Mutating a nanobody against a Dabb family protein

The target is a Dabb family protein from Actinomycetes: MSIRHIVLFKFRSGVTWADPRVAEAARMSKSHGQHIDEIQEWWAGPDVYRRDNSYDFAVMGLFADHDALSRYQAHPHHQKGTVLWRELATWIVLDLDEERARQETS

The starting nanobody, numbered sequentially along its chain: QVQLQESGGGLVQAGGSLRLSCAASAALFSRYTMGWYRQAPGKERAAAAAATYDGDTYAADSVKGRFTISRDNAKNTVYLQMNSLKPEDTAVYYCAAFRYDDSRKTYWGQGTQVTVSS

Backbone model:
Amino acid sequence: MSIRHIVLFKFRSGVTWADPRVAEAARMSKSHGQHIDEIQEWWAGPDVYRRDNSYDFAVMGLFADHDALSRYQAHPHHQKGTVLWRELATWIVLDLDEERARQETS
Amino acid sequence: QVQLQESGGGLVQAGGSLRLSCAASAALFSRYTMGWYRQAPGKERAAAAAATYDGDTYAADSVKGRFTISRDNAKNTVYLQMNSLKPEDTAVYYCAAFRYDDSRKTYWGQGTQVTVSS
Repeated sequence: MSIRHIVLFKFRSGVTWADPRVAEAARMSKSHGQHIDEIQEWWAGPDVYRRDNSYDFAVMGLFADHDALSRYQAHPHHQKGTVLWRELATWIVLDLDEERARQETS
Repeated sequence: QVQLQESGGGLVQAGGSLRLSCAASAALFSRYTMGWYRQAPGKERAAAAAATYDGDTYAADSVKGRFTISRDNAKNTVYLQMNSLKPEDTAVYYCAAFRYDDSRKTYWGQGTQVTVSS
């Protein structure tokens, strides 16, 4: 079962994109796709619509199965990202069954 | 509850060295990252260096080549060797421990002052 992994980040009070620590953390998260072999697809970027209930940054990945996702989570490159984000944001996670979420017609 | 106790801070001349230690009151074995964050006067607290539970390390660009983090899981202790210290390294240094898969809980020490005189 392929897993679509989605993470939404909400900046802590007083933290903005003008903060160079945010730029470093976002670059680290974006780079996971090039350093972590378990990642099949990788997207990262800021929210651009900016509603009152908008989060600030998101990553999205595709993984072959639960075990691949687990290896990604423990991967040292991912762990370094969590070090950088710890003082900047909180985050929430959603993991979807990719095949069931996609509707395919032949 | 986990308590973290820092030691090893103090006053040092520029170019000098210090070694910080952080001992945890309870076993922080698997899945915990341990590291050092620092807060300079008038600045936000920022990551300086960290060690994953499986031995990989991170260091901020401003301290790469000068600071070395190590951890001893048997003693529940993390060390920060700080060499070639500069006045801009002056800060309160906080030990931190957290699970990489938990965004909400970080254990913090009370901090230790490092002052680097020119």

All structures and effects described here were computed, with each outcome reflecting a predicted interface and no measurement.

The first round combined F98Y and D102K in the binder's CDR3. Phe98 had packed against target Thr82, Val83 and Arg86, and the backbone of Asp102 had hydrogen-bonded to Arg86. The pair was predicted to destabilize the complex greatly, and no reliable pose emerged. A hydroxyl may fit poorly beside Val83, or lysine may be repelled by Arg86.

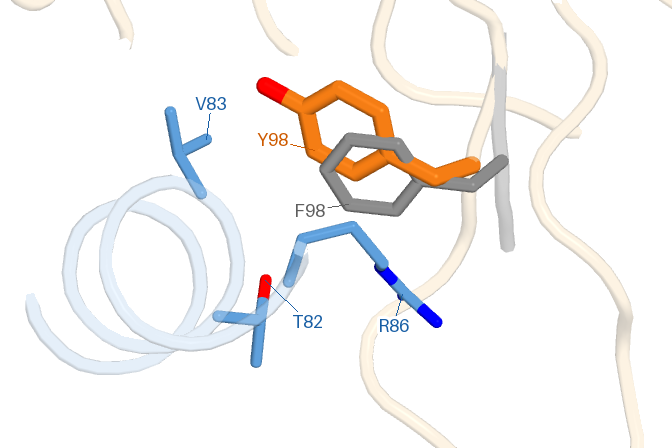
F98Y laid onto the parent's pose near target Thr82, Val83 and Arg86, with the old side chain gray, the new one orange and target residues blue. Here and below, any dashes link polar atoms that lie close in one sampled model; some don't hold up in repeat predictions, and the text doesn't count them.

Round 2 tested D102S and S103Y. Next to the bond from Asp102 to target Arg86, Ser103 had rested on target Trp91 and hydrogen-bonded to its backbone. Computed binding went down. The pose was uncertain, so lost charge and added bulk remained equally plausible causes.

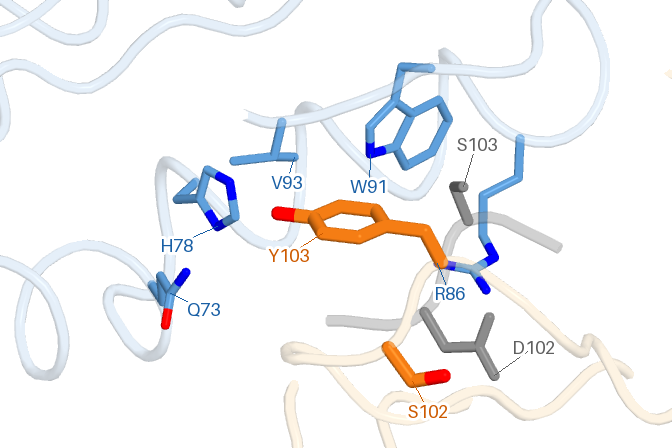
S103Y and D102S with target Gln73, Arg86 and Trp91.

Round 3 introduced Y53S, T57V and K105N. In CDR2, Tyr53 had packed on target Gln79 and the backbone of Thr57 had bonded to target Lys80, while Lys105 in CDR3 only grazed target Arg86. The variant was a better predicted binder and became the parent. Ser53 hydrogen-bonded to Gln79 through both backbone and side chain, Val57 kept the backbone bond, and Asn105 remained marginal. Binder Thr106 now met Arg86, and binder Asp61 no longer lay near the like-charged target Glu24. A small polar residue may suit the Gln79 amide, though no mutation was tested separately.

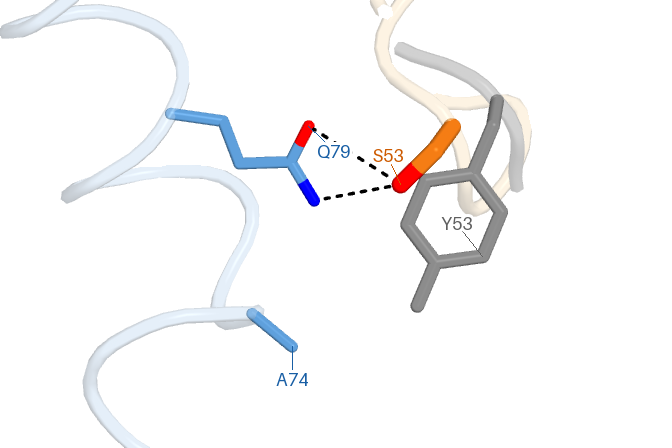
Y53S with target Ala74 and Gln79.

In round 4, D54K reversed the charge of a residue that had packed on target Pro76. Computed binding was essentially unchanged, and the parent was retained. The nanobody adopted a different pose in which Lys54 had no lasting target contact, suggesting that the aspartate had contributed little.

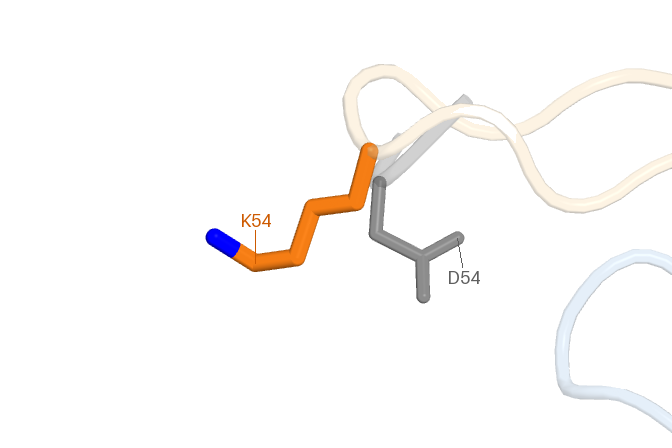
D54K, with the old binder laid onto the new pose and no target residue close enough to draw.

Round 5 paired V57I with Y100A. Val57 had bonded to target Lys80 through its backbone, and Tyr100 had lain against target Gln73, Ala74 and Gln79. The result was expected to be a much weaker binder and could not be placed with confidence. Removing the ring seemed the likelier cause, since isoleucine can offer the same backbone bond as valine.

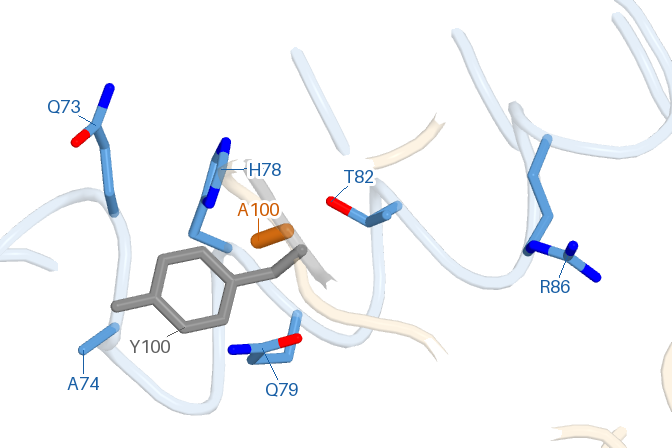
Y100A with target Gln73, Ala74 and Gln79.

Round 6 made the single mutation Y58F, removing the hydroxyl from a ring that packed on target Lys80, Val83 and Leu84. This was predicted to stabilize the complex and was carried forward. Phe58 kept the same partners, and a nonpolar ring probably suited these largely aliphatic side chains. Elsewhere, binder Asp61 gained packing and a backbone hydrogen bond with target Glu24, despite their like charges, while binder Val57, Arg99 and Ser103 lost hydrogen bonds.

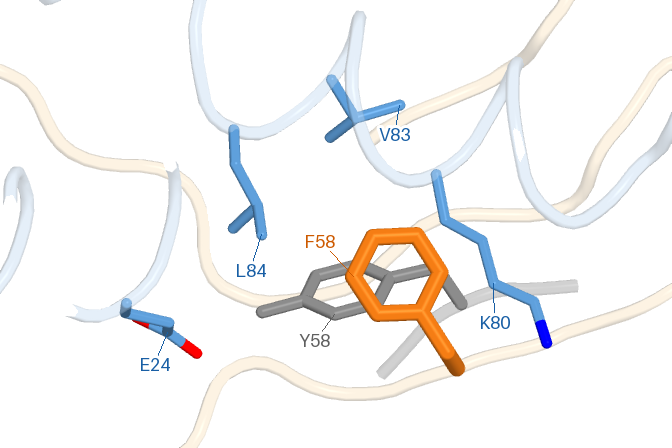
Y58F with target Glu24, Lys80, Val83 and Leu84.

Round 7 brought together D56V, Y100L and S103P. Asp56 had packed on target Pro76 and formed a salt bridge with target Lys80. Tyr100 had covered target Gln73, Ala74 and Gln79, and Ser103 had touched target Trp91. Computed binding fell steeply. Val56 packed on Pro76, Gln79 and Lys80 but could form no salt bridge, and Leu100 touched Gln79 and Thr82 while losing Gln73 and Ala74. Pro103 stayed on Trp91 and gained a backbone bond to target Arg12. Hydrogen bonds also shifted elsewhere, but the gains apparently did not offset the losses.

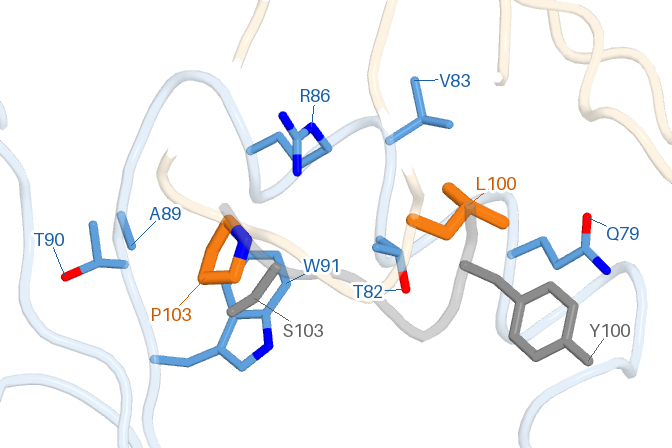
Y100L and S103P with target Gln79, Thr82 and Trp91.

The mutations in round 8 were D54G and D101Y. Asp54 had rested on target Pro76, whereas Asp101 had no persistent partner. Computed binding went up, and this variant became the parent. Neither new residue held a contact with the target. A backbone bond to target Arg21 passed from binder Arg45 to Glu44, binder Thr33 lost its bond to Gln79, and binder Thr52 left Pro76. These contacts did not explain the gain, which may have come from loop shape or reduced negative charge.

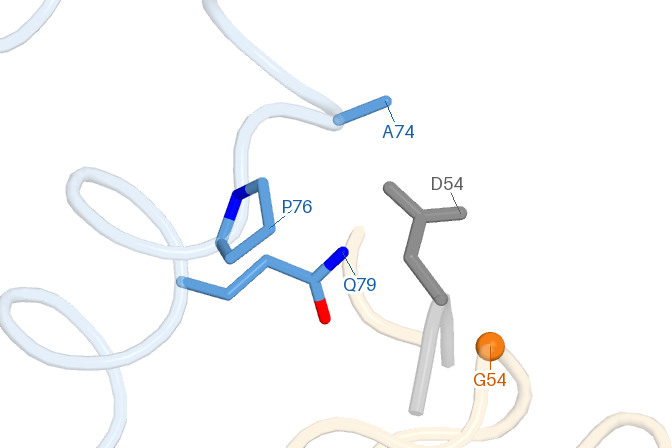
D54G with target Ala74, Pro76 and Gln79.

Round 9 tested Y100V alone, replacing the ring that spanned target Gln73, Ala74 and Gln79. The variant was a far poorer predicted binder. Val100 reached only Gln79, and new contacts from binder Thr33, Thr52 and Ser53 did not compensate. Valine was probably too short to cover this patch, an explanation that also fitted the earlier alanine and leucine.

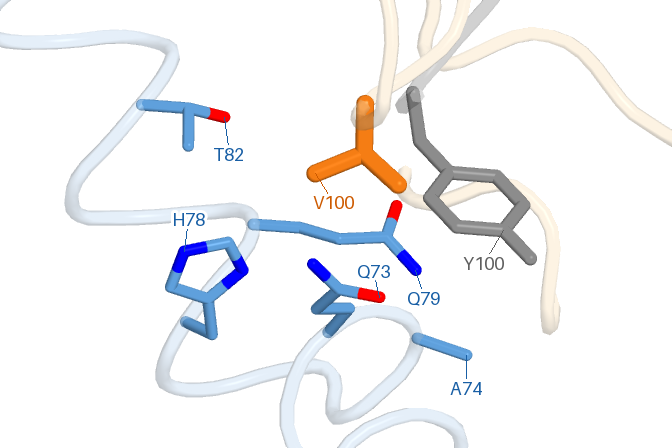
Y100V with target Gln73, Ala74 and Gln79.

Round 10 combined D56E, F98S and Y100L. In the parent, Asp56 touched target Pro76, Phe98 lay on target Val83 and Arg86, and Tyr100 covered its patch around target Ala74. The combination was predicted to destabilize the complex severely and gave no dependable pose. Losing both aromatic rings was a plausible cause, although the longer acid at position 56 may have contributed.

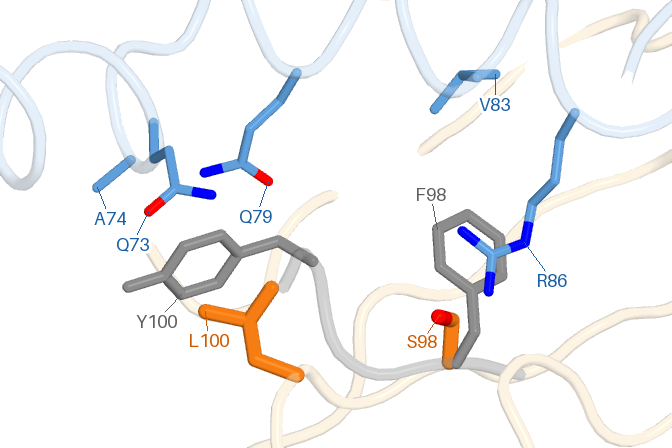
Y100L and F98S laid onto the parent's pose near target Gln73, Ala74, Val83 and Arg86.

In round 11, F98Y was joined by S103L and R104Y. Phe98 had packed on target Val83 and Arg86, Ser103 had met target Trp91, and Arg104 had only brushed Arg86. A much weaker binder was expected, and its placement was unresolved. Both variants containing Tyr98 had now fared badly, hinting that the hydroxyl was unwelcome, but each carried other mutations.

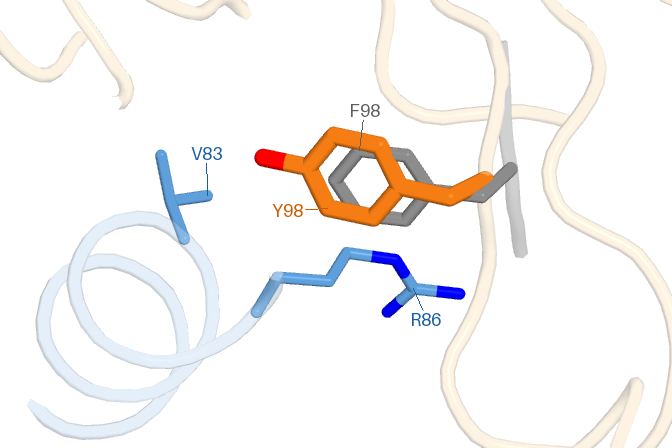
F98Y laid onto the parent's pose near target Val83 and Arg86.

Round 12 introduced D56L, F58W and D102Q. Asp56 had touched target Pro76, Phe58 now lay on target Pro76, Gln79 and Lys80, and the Asp102 backbone had bonded to target Arg86. Computed binding dropped sharply, with no trustworthy pose. The larger indole might have crowded the helix, or either lost acid might have mattered.

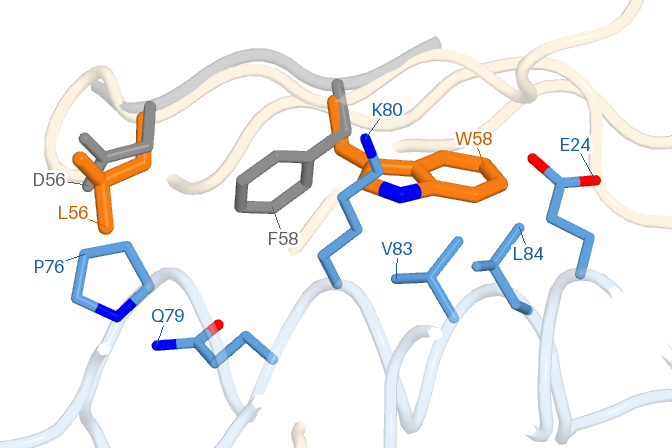
F58W and D56L laid onto the parent's pose near target Pro76, Gln79 and Lys80.

Round 13 took D56L by itself, again at the contact with target Pro76. It too was a far poorer predicted binder without a settled pose. This mutation could therefore account for the previous result, leaving tryptophan at position 58 unjudged. Since variants with valine and glutamate had also suffered, the site may need both the short reach and the charge of aspartate, which had earlier paired with target Lys80.

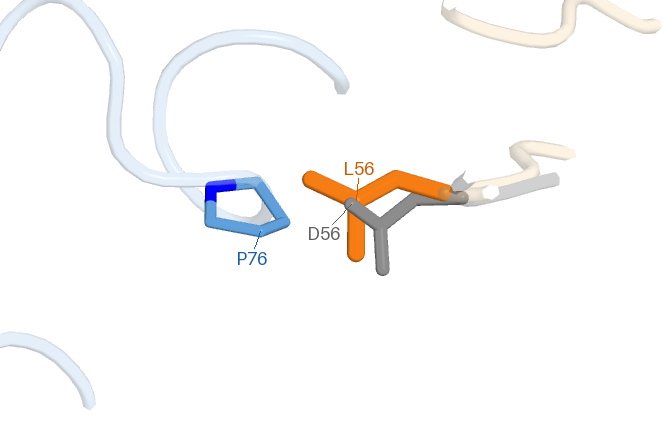
D56L laid onto the parent's pose near target Pro76.

Round 14 made two conservative mutations, Y100F and D102N. Tyr100 had packed on target Gln73, Ala74 and Gln79, and Asp102 had offered its backbone to target Arg86. Together they were predicted to destabilize the complex greatly, leaving the pose in doubt. The tyrosine hydroxyl may suit the flanking glutamines, or the aspartate's charge may matter near Arg86.

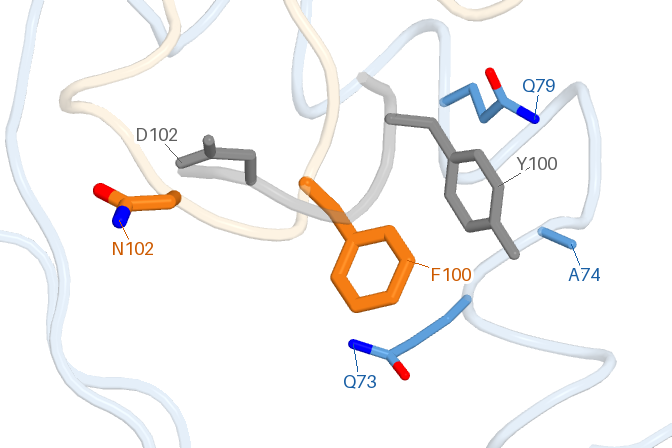
Y100F and D102N laid onto the parent's pose near target Gln73, Ala74 and Gln79.

Round 15 tested T52I and N105R. Thr52 had packed on target Gln79, and the backbone of Asn105 had by now formed a hydrogen bond to target Arg86. Computed binding held about level, so the parent stayed. Ile52 touched Pro76 as well as Gln79, binder Ser53 regained a bond to Gln79, and Arg105 kept the backbone bond. Such a bond depends little on the side chain, which may explain the tolerance.

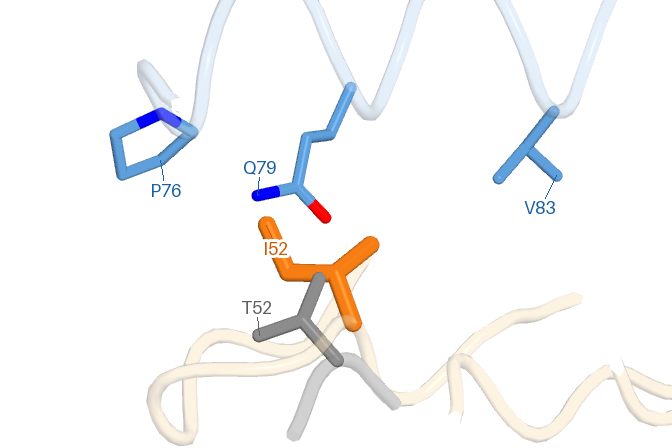
T52I with target Pro76, Gln79 and Val83.

In round 16, F98L alone replaced the ring lying on target Val83 and Arg86. The variant was expected to be a much weaker binder, and no clear pose was found. Hydrophobicity was apparently not enough. Taken with the serine and tyrosine variants, this suggested a need for a flat, nonpolar ring.

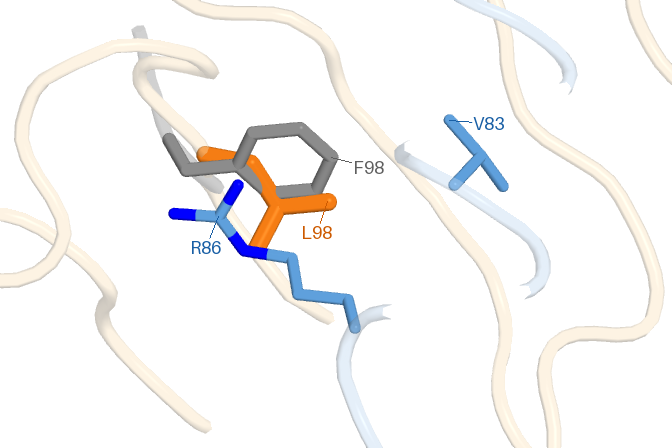
F98L laid onto the parent's pose near target Val83 and Arg86.

Round 17 paired Y100Q with N105K, changing the ring on target Gln73, Ala74 and Gln79 and the residue whose backbone bonded to target Arg86. Computed binding went far down, and the pose was unreliable. Because position 105 had accepted arginine, glutamine was the likelier cause, offering polarity without a ring's broad surface.

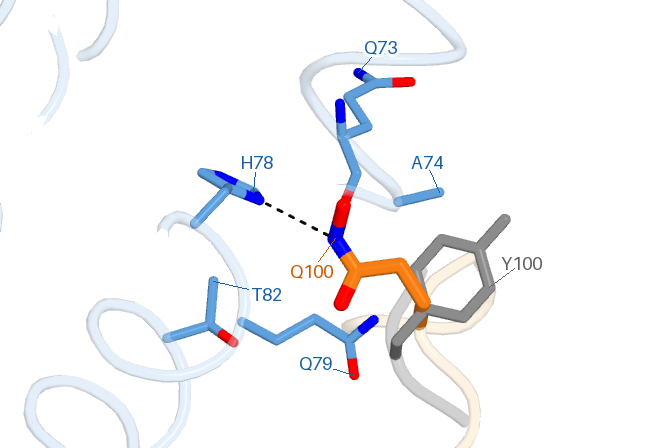
Y100Q with target Gln73, Ala74 and Gln79.

The best design was thus the one from round 8, carrying Y53S, D54G, T57V, Y58F, D101Y and K105N. It was a far better predicted binder than the starting nanobody, with a confidently modelled interface.

Its sequence was: QVQLQESGGGLVQAGGSLRLSCAASAALFSRYTMGWYRQAPGKERAAAAAATSGGDVFAADSVKGRFTISRDNAKNTVYLQMNSLKPEDTAVYYCAAFRYYDSRNTYWGQGTQVTVSS

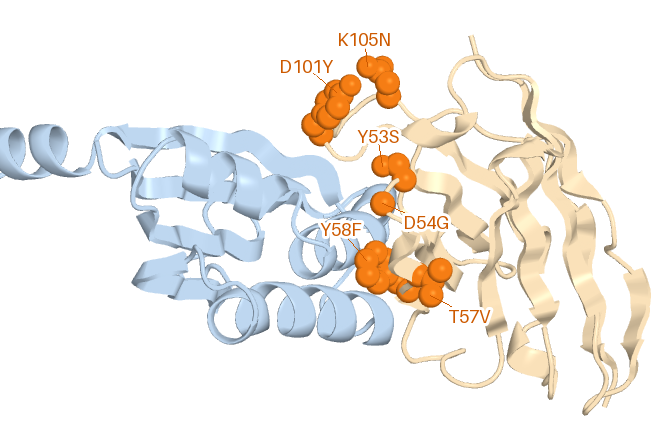
The final complex, with the target pale blue, the binder pale orange and side chains that differ from the start shown as orange spheres.

Overall, the predictions favored a binder that laid aromatic rings along the target's helical surface from Gln73 to Glu87: phenylalanine at position 98 on Val83 and Arg86, tyrosine at 100 on Gln73, Ala74 and Gln79, and phenylalanine at 58 near Pro76 and Lys80. They also favored aspartate at 56 beside Pro76. Every variant that altered Asp102 or Ser103 was a poorer predicted binder, although neither was changed alone. Untested framework residues completed the interface, with binder Tyr37 bonded to the backbone of target Val83, binder Arg45 paired with target Glu87, and binder Asp61 paired with target Arg27.

Positions 52, 54 and 105 appeared more forgiving, and the improved designs carried small residues at 53 and 54. The changes most clearly disfavored were replacing the rings at 98 or 100 with aliphatic side chains and exchanging Asp56 for a hydrophobic residue.